The target is the periplasmic divalent cation tolerance protein CutA, from Candidatus Omnitrophota.

Target sequence: MKYCMVFMTAPQGPEARSLADMLLKKRLCACVNIVKGMASFFWWQGRIDAARESLLIAKTEQRLLKKIVREVRRVHSYSVCEIIAMPIVAGSAPYLEWISASLRKGRTA

Starting antibody Fv, with heavy (HC) and light (LC) chains each numbered sequentially: VH: QVQLKESGPDLVQPSQTLSLTCTVSGFSLTTYHVHWVRQPPGKGLEWVGTLGNAGATFYNSALKSRLSISRDTSKNQVFLKLSSLETEDTAMYYCTRPSSPRRYARALEYWGQGTSVTVSS VL: DIQMTQTTSSLSASLGDRVTFSCRASQDIDDNVNWYQQKPDGTVKLLIFYANRLNSGVPSRFSGSGSGTDYSLTIANLEQEDFATYFCQQAYNKLLTFGSGTKLEIK

A model of the two together, with the target as the first chain:
């Protein structure tokens, strides 16, 4: 099984939790970490601007990436969503097995 | 240049369905969300609903049971349908687009001129 | 839902005056407030976003301030085109909630 971390950003406020809840309820991620208060720097109208955002880090199987992108785009306030993935090259076996078990248990809504 | 223009009937009867069109130019409906906002006479602005660039919709909970927002991306049109009209649905209706597809996406920079709708028997 | 309260429904002022509009959110919205101008003909214009950022093309006599739950829009040196209605709007969540507006009338 190939595992990955998925990095997503959201506006400051409640949207990050709403995205995490949706992904967990659909069994698209095993868990989602949310880091609030991230400082983002980016080009805006010819200048470098700054805003506060939330960072989401989801752990999942690589096979679910296309569905995650589709479902997040359906509900995200950003029309151009930051959804990027990195492979998990190694980890503790019980934790990786827990990821797979969390994705296959129960019914999704 | 970015433009939005609302069109539709200016007078409709109670219990009928309102059908409005927002025609956009200067951007793609697959790149930006589009919002509907209304203003009853002598009152403030009220968000009606959102058409997301991926085709999903979000509705004001007070209107959700009567509201349908859709699009035709090839014609650059967003549609609003509001069924079971009441006189309280009398308002100026606007479509609007955010400043940005990312940060500040909840700041509504571009507005249509608005279209006046009266619900009267 | 987050409620946005503008308790003053109208203000009267003269050309050249300085005026301040107030807006209160029902919870801390962490500077996520936008301000709009609506002209008598119904046209709507974004003035200020993120509490104090001036939108492109908006005159520098407009400024925004505040934090937490309390926010303000200030117009210095009022001009004829500034007599309009001003709305605040929370941008903290997707439920784009507006204040009821404050109308600026010529004295």
């Amino acid at each position: 099984m190939k595992y990955c971390m998925v990095f997503m950003t959201a506006p400051q406020g409640p949207e990050a939790r709403s995205l995490a809840d949706m992904l967990l309820k659909k069994r698209l991620c095993a868990c989602v970490n949310i880091v609030k208060g991230m400082a983002s720097f980016f080009w805006w109208q010819g200048r470098i601007d700054a805003a506060r955002e939330s960072l989401l880090i989801a752990k999942t199987e690589q096979r679910l990436l296309k569905k995650i992108v589709r479902e997040v785009r359906r509900v995200h306030s950003y029309s151009v969503c930051e959804i990027i993935a990195m492979p998990i090259v190694a980890g503790s076996a019980p934790y990786l097995e827990w990821i797979s078990a969390s994705l296959r248990k129960g019914r999704t809504a | 240049q970015v433009q939005l223009k609302e069109s539709g009937p200016d007078l409709v009867q109670p219990s009928q369905t309102l059908s409005l069109t927002c025609t956009v130019s200067g951007f793609s409906l697959t790149t930006y969300h589009v919002h509907w906002v209304r203003q009853p006479p002598g009152k403030g602005l009220e968000w009606v609903g959102t058409l997301g660039n991926a085709g999903a919709t979000f509705y004001n909970s007070a209107l959700k049971s009567r509201l349908s927002i859709s699009r035709d991306t090839s014609k650059n049109q967003v549609f609003l349908k509001l069924s079971s009209l009441e006189t309280e649905d009398t308002a100026m209706y606007y479509c609007t687009r955010p400043s940005s597809p990312r940060r500040y996406a909840r700041a509504l920079e571009y507005w249509g001129q608005g279209t006046s709708v009266t619900v009267s028997s | 839902d987050i409620q946005m309260t503008q308790t003053t429904s109208s203000l009267s002022a003269s050309l050249g005056d300085r005026v301040t509009f107030s807006c209160r959110a029902s919870q801390d919205i962490d500077d996520n407030v936008n301000w709009y101008q609506q002209k008598p003909d119904g046209t709507v214009k974004l003035l200020i976003f993120y509490a104090n950022r001036l939108n492109s093309g908006v005159p520098s006599r407009f400024s925004g301030s505040g934090s937490g739950t309390d926010y303000s829009l200030t117009i210095a040196n009022l001009e004829q085109e500034d007599f309009a209605t001003y709305f605040c709007q929370q941008a903290y969540n997707k439920l784009l909630t507006f204040g009821s507006g404050t109308k600026l009338e010529i004295k």

Every statement about binding comes from a computed assessment of a predicted structure, not from a measurement.

## Design 1: LC K94→R

LC K94, in CDR-L3, hydrogen-bonds to the backbone of target V75. With arginine there, predicted binding is essentially unchanged, and the starting design remains the running best.

The arginine keeps that bond and adds a salt bridge to target E15. Charged groups must give up favorable interactions with water to pair, which may be why the extra bridge brings no clear gain.

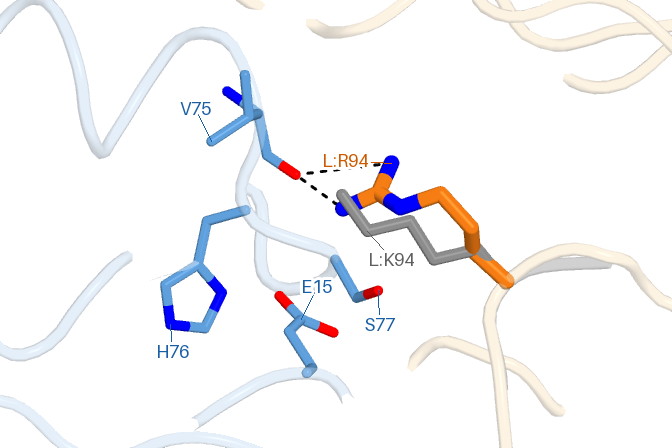
LC K94→R beside target E15 and V75, with the old side chain gray, the new one orange and target residues blue. The close-ups each come from a single predicted structure, whose polar contacts are dashed; only those that persist from model to model count as bonds in the text.

## Design 2: HC G52→F

HC G52, in CDR-H2, has no side chain and no consistent contact with the target. The phenylalanine version is predicted to bind much more tightly and becomes the running best.

The ring lies against target R74, V75 and H76, where a helix gives way to a loop. It probably fills empty space and buries surface that glycine cannot reach, outweighing the loss of a few contacts, including that of HC F58 with target V75.

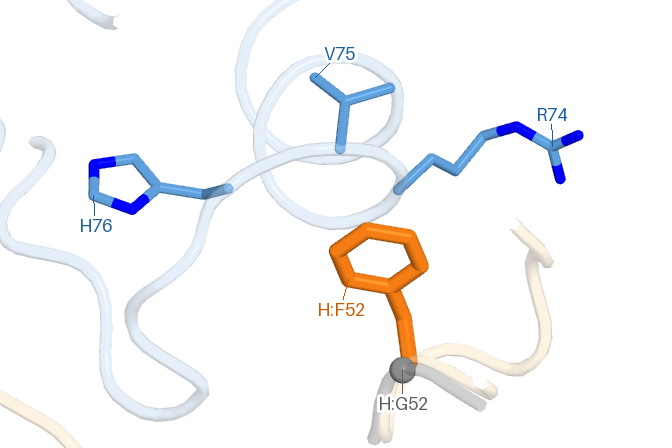
HC G52→F with target R74, V75 and H76.

## Design 3: HC Y32→H + HC Y104→K

HC Y32 only grazes target S79. HC Y104, in CDR-H3, rests against target F42 and W44 and hydrogen-bonds to target D49 and the A50 backbone. This design is expected to be a far weaker binder than the running best, and both swaps are dropped.

The histidine still grazes target S79, but the lysine finds no lasting partner. Losing a side chain that offers both aromatic packing and hydrogen bonding is the likelier cause, though neither swap is tested alone.

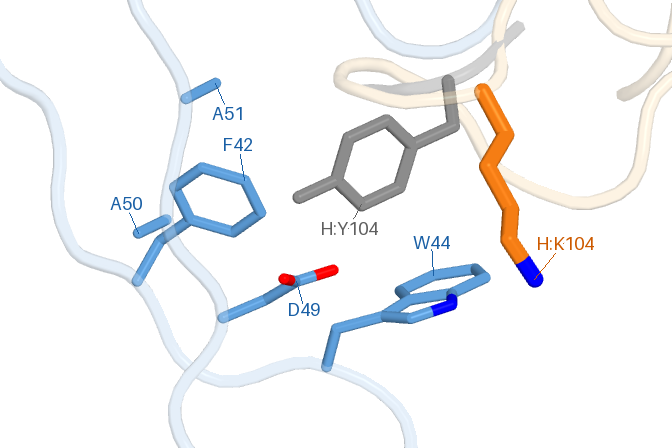
HC Y104→K with target F42, W44, D49 and A50.

## Design 4: LC R53→K + LC K94→V

LC R53, in CDR-L2, forms a salt bridge with target D49 and a hydrogen bond to the target A50 backbone, while LC K94 bonds to the backbone of target V75. Predicted binding weakens sharply, so the running best stands.

The modelled complex is too uncertain to read contacts from. Valine cannot make lysine's side-chain hydrogen bond, which may matter, but the two swaps cannot be separated.

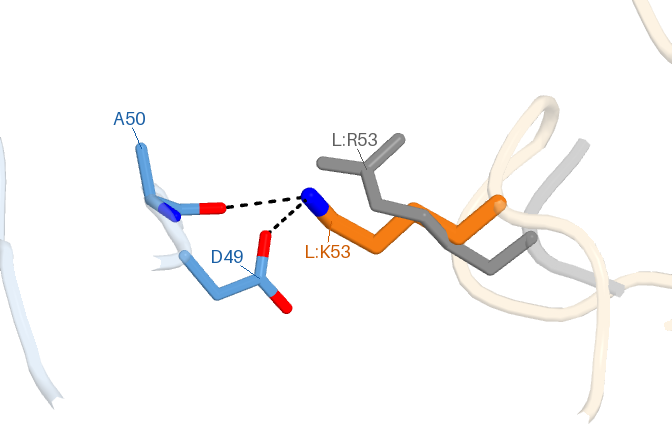
LC R53→K with target D49 and A50.

## Design 5: HC A105→G

In the running best, HC A105 of CDR-H3 sits against target Y78. Removing its methyl group yields a design predicted to bind far more weakly, and alanine stays.

No reliable placement on the target emerges. Glycine both removes packing surface and frees the backbone, so it may unsettle a loop that supplies much of the interface.

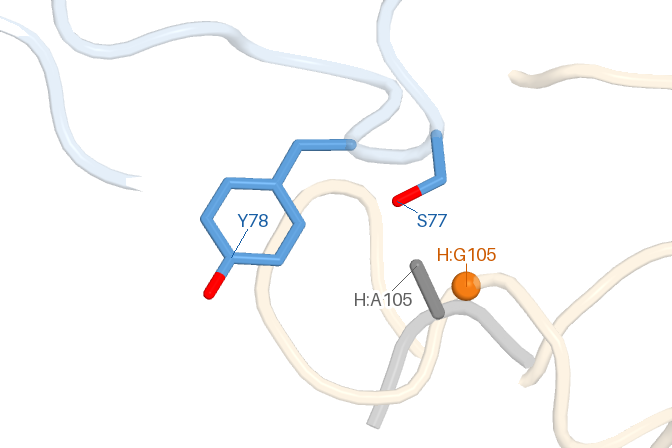
HC A105→G with target S77 and Y78.

## Design 6: HC A54→V + LC R53→H

HC A54, in CDR-H2, touches target R73, and LC R53 has its polar links to target D49 and A50. Together the swaps are expected to make a stronger binder, and both join the running best.

Valine reaches target R74 as well as R73, while the histidine only brushes target D49 and A50. Extra packing along the helix plausibly helps, since arginines offer nonpolar stems beneath their charged tips, but either swap could be responsible. The salt bridge from LC R53 is evidently dispensable here.

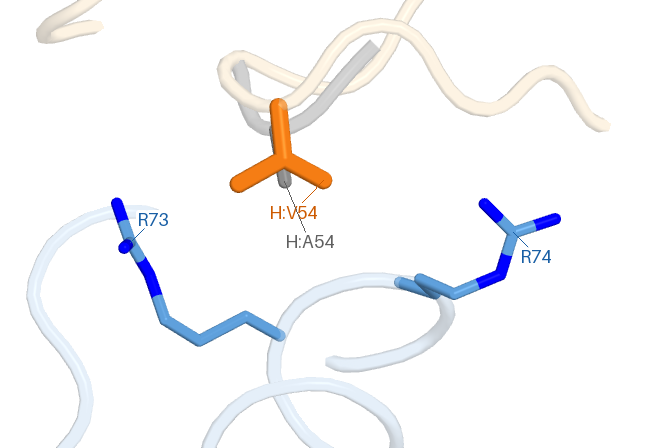
HC A54→V with target R73 and R74.

## Design 7: HC R103→Y

HC R103, in CDR-H3, lies against the target strand residues F42 and E53 and forms a salt bridge with the latter. Tyrosine leaves predicted binding about level, so the running best keeps arginine.

The ring covers the same two residues, and neighboring HC R102 takes over the bridge to target E53 while gaining a hydrogen bond to target T9. Preserved packing and this handover probably make up for the missing charge.

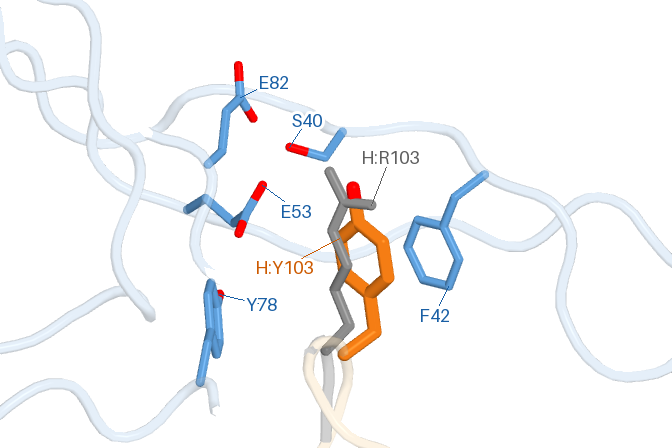
HC R103→Y with target F42 and E53.

## Design 8: LC D31→Y

LC D31, in CDR-L1, pairs with target R52 in the running best. The tyrosine variant is expected to bind about as well and is not carried forward.

Tyrosine makes only glancing contact with target R52. Elsewhere, LC H53 gains a hydrogen bond to target D49 and HC Y104 loses one to target A50. The lost salt bridge seems either to contribute little or to be compensated.

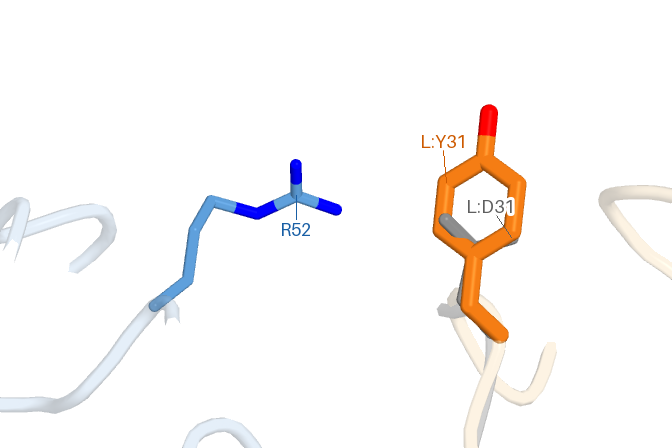
LC D31→Y with target R52.

## Design 9: HC R102→E + HC R103→L + LC F49→W

HC R102 contacts target Y78 and V80 and bridges to target E82. HC R103 engages target F42 and E53, and the framework residue LC F49 leans on target W44. The combination is predicted to bind much more weakly and is discarded.

Glutamate still touches target Y78 and leucine retains the packing on target F42 and E53, but both salt bridges disappear. The tryptophan loses contact with target W44. Replacing two positive charges with a negative one beside target E53 and E82 is a likely penalty, although no swap is isolated.

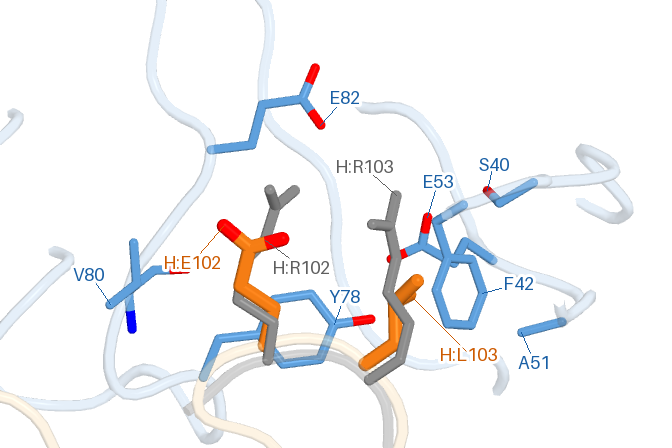
HC R102→E + HC R103→L with target F42, E53, Y78, V80 and E82.

## Design 10: LC S56→A

LC S56, in CDR-L2, just reaches target Q45. The swap makes no appreciable difference to predicted binding, and serine is retained.

Alanine makes the same faint contact, suggesting that the hydroxyl does little at this edge of the interface.

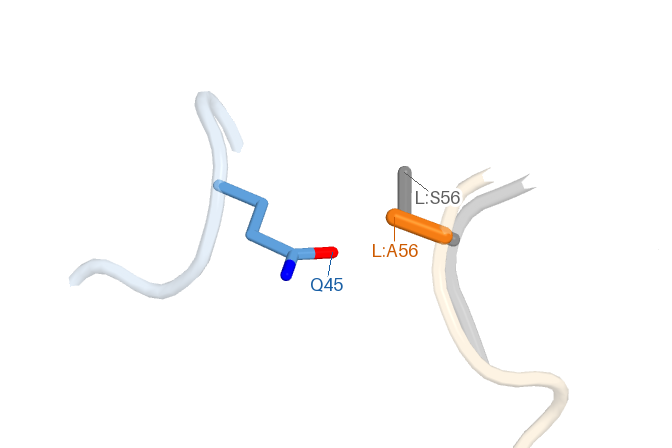
LC S56→A with target Q45.

## Design 11: HC R103→G

This swap removes the side chain that covers target F42 and pairs with target E53. The result is expected to be a weaker binder, leaving the running best in place.

The glycine backbone hydrogen-bonds to target Y78, and HC R102 again picks up target E53. However, HC Y104 comes away from target F42 and W44. Since tyrosine is tolerated at HC position 103 and glycine is costly, bulk probably matters more there than charge, perhaps partly by supporting the next residue.

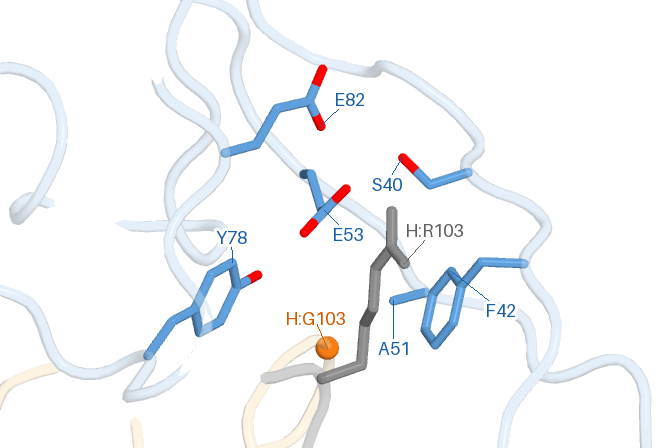
HC R103→G with target F42, E53 and Y78.

## Design 12: LC H53→P

LC H53 has only marginal contact with target D49 and A50. With proline, the antibody is predicted to bind more weakly, so histidine stays.

Proline makes no persistent contact, and CDR-H3 changes partners: HC R103 lets go of target E53, which pairs with HC R102 instead. Proline's constrained backbone may distort CDR-L2 and disturb its neighbors, but the contacts alone do not settle the cause.

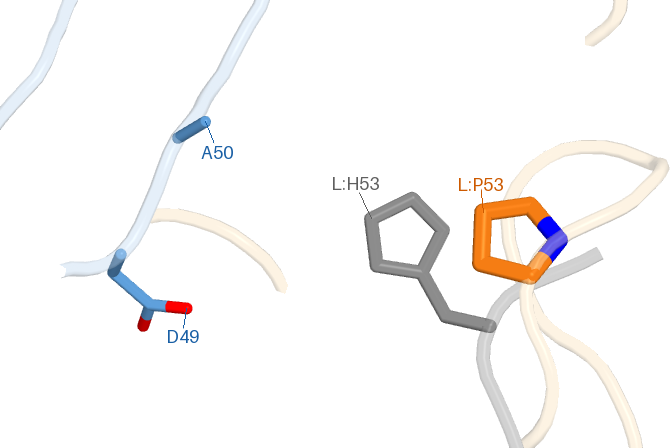
LC H53→P with target D49 and A50.

## Design 13: HC T31→S + HC V54→A + LC K94→F

HC T31, in CDR-H1, bonds through its backbone to target S79. HC V54 rests on target R73 and R74, and LC K94 bonds to the target V75 backbone. A far weaker binder is expected from these swaps, and none is kept.

The binding arrangement cannot be modelled with confidence. Alanine gives up valine's reach, and phenylalanine lacks a side-chain hydrogen-bond donor. Design 4 also removes that donor, which casts suspicion on LC position 94 without isolating it.

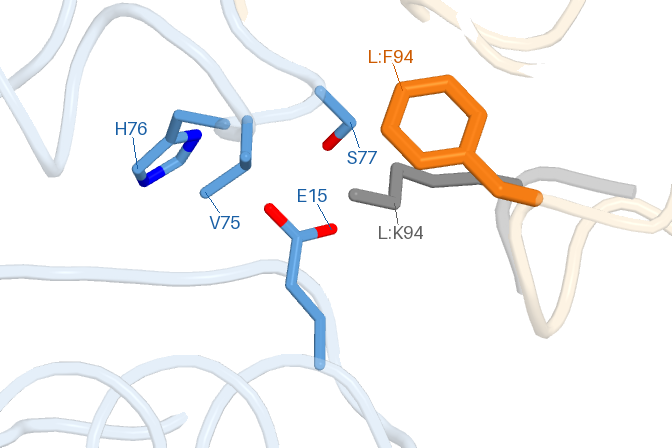
LC K94→F with target E15, V75, H76 and S77.

## Design 14: HC N53→P + HC V54→A + HC P101→Y

HC N53 hydrogen-bonds to the backbone of target S79, HC V54 contacts the target helix, and HC P101 lies backbone to backbone with target S79 and V80. This design is predicted to bind far more weakly than the running best and is set aside.

Its structure is too doubtful to assign new contacts. Proline removes asparagine's amide, while tyrosine replaces a compact, rigid residue in CDR-H3. Either could spoil the fit around target S79, and the shorter alanine may add to the loss.

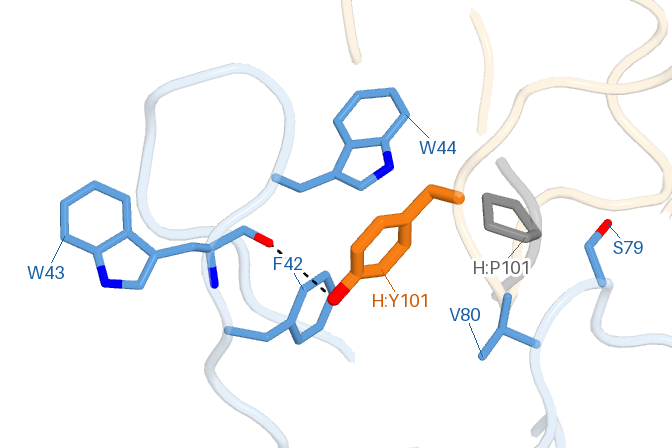
HC P101→Y with target F42, W44, S79 and V80.

## Design 15: HC T31→A + HC R103→Y + LC D30→S

HC T31 makes its backbone bond to target S79, HC R103 engages target F42 and E53, and LC D30 forms a salt bridge with target R52. The design is predicted to bind more tightly, and all three swaps enter the running best.

Alanine preserves the backbone bond. Tyrosine packs as in design 7, with HC R102 again reaching target T9 and E53. Serine only skims target Q12, and both LC D30 and LC D31 lose their bridges to target R52. Because the tyrosine swap alone is neutral, the gain presumably involves one or both of the others, though the contacts do not show how.

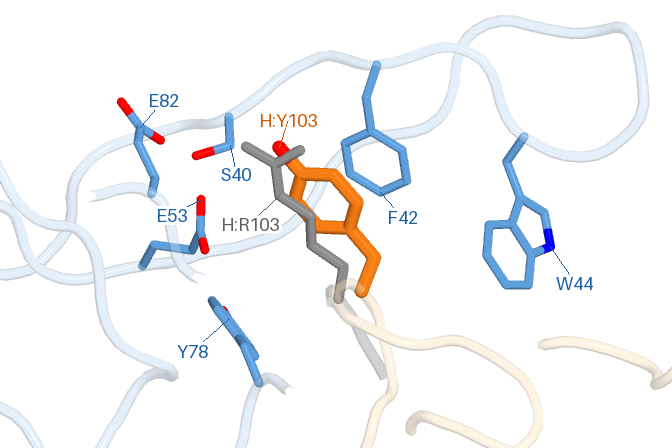
HC R103→Y with target F42, W44, E53 and E82.

## Design 16: HC H33→L + LC Y50→A

HC H33, in CDR-H1, hydrogen-bonds to the backbones of target H76 and S77 and nestles against target S77, Y78 and S79. LC Y50 lightly touches target Q12 and R52. The pair is expected to give a weaker binder, and neither swap is adopted.

Leucine makes only a backbone bond to target S79, the new alanine has no stable contact, and HC A31 and HC P101 each lose a bond to target S79. Losing histidine's polar fit against this loop is the likelier explanation, though the LC swap may contribute.

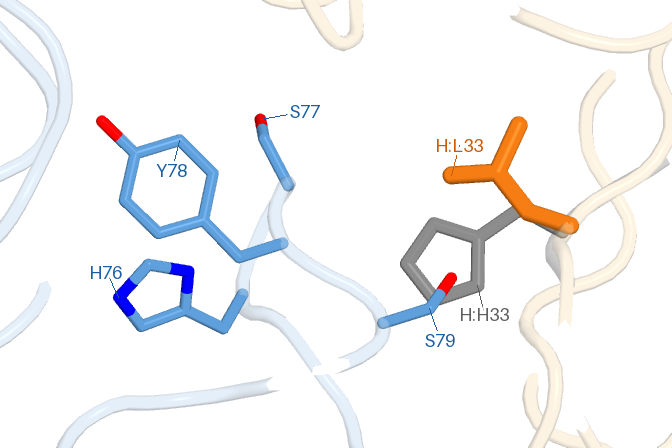
HC H33→L with target H76, S77, Y78 and S79.

## The overall best design

Design 15 is the overall best, carrying HC T31→A + HC G52→F + HC A54→V + HC R103→Y + LC D30→S + LC R53→H. Its interface is modelled with confidence, and it is predicted to bind much more tightly than the starting antibody.

Final sequence: VH: QVQLKESGPDLVQPSQTLSLTCTVSGFSLTAYHVHWVRQPPGKGLEWVGTLFNVGATFYNSALKSRLSISRDTSKNQVFLKLSSLETEDTAMYYCTRPSSPRYYARALEYWGQGTSVTVSS VL: DIQMTQTTSSLSASLGDRVTFSCRASQDISDNVNWYQQKPDGTVKLLIFYANHLNSGVPSRFSGSGSGTDYSLTIANLEQEDFATYFCQQAYNKLLTFGSGTKLEIK

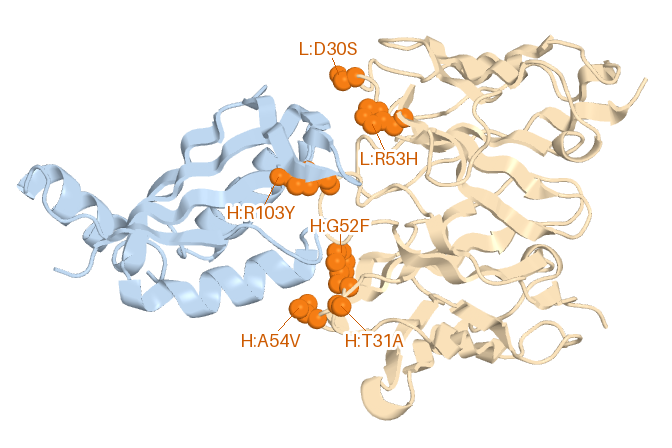
The final complex, with the target pale blue, the binder pale orange and side chains that differ from the start as orange spheres.

## What this target wants from a binder

Along target R73 to H76, the predictions favor nonpolar bulk. Phenylalanine at HC 52 is the one large gain traced to a single swap, and valine at HC 54 extends that patch. The adjoining target loop, H76 to V80, is held by hydrogen bonds and close packing from HC H33, HC N53 and HC P101. HC position 31 contributes through its backbone and accepts alanine.

At target F42 and W44, the predictions favor an aromatic residue at HC 104 and a large one, arginine or tyrosine, at HC 103. The acidic target residues E53 and E82 are met by HC R102, and target E15 by HC R106, which is never varied. LC position 94 appears to suit a long, positive hydrogen-bond donor, whereas the LC salt bridges to target D49 and R52 can be given up.

The clearest things to avoid are glycine at HC 103 or HC 105 and proline at LC 53, each of which weakens predicted binding on its own. Combined swaps argue, less decisively, against an acid at HC 102, lysine at HC 104, nonpolar residues at HC 33 or LC 94, and proline at HC 53 or tyrosine at HC 101.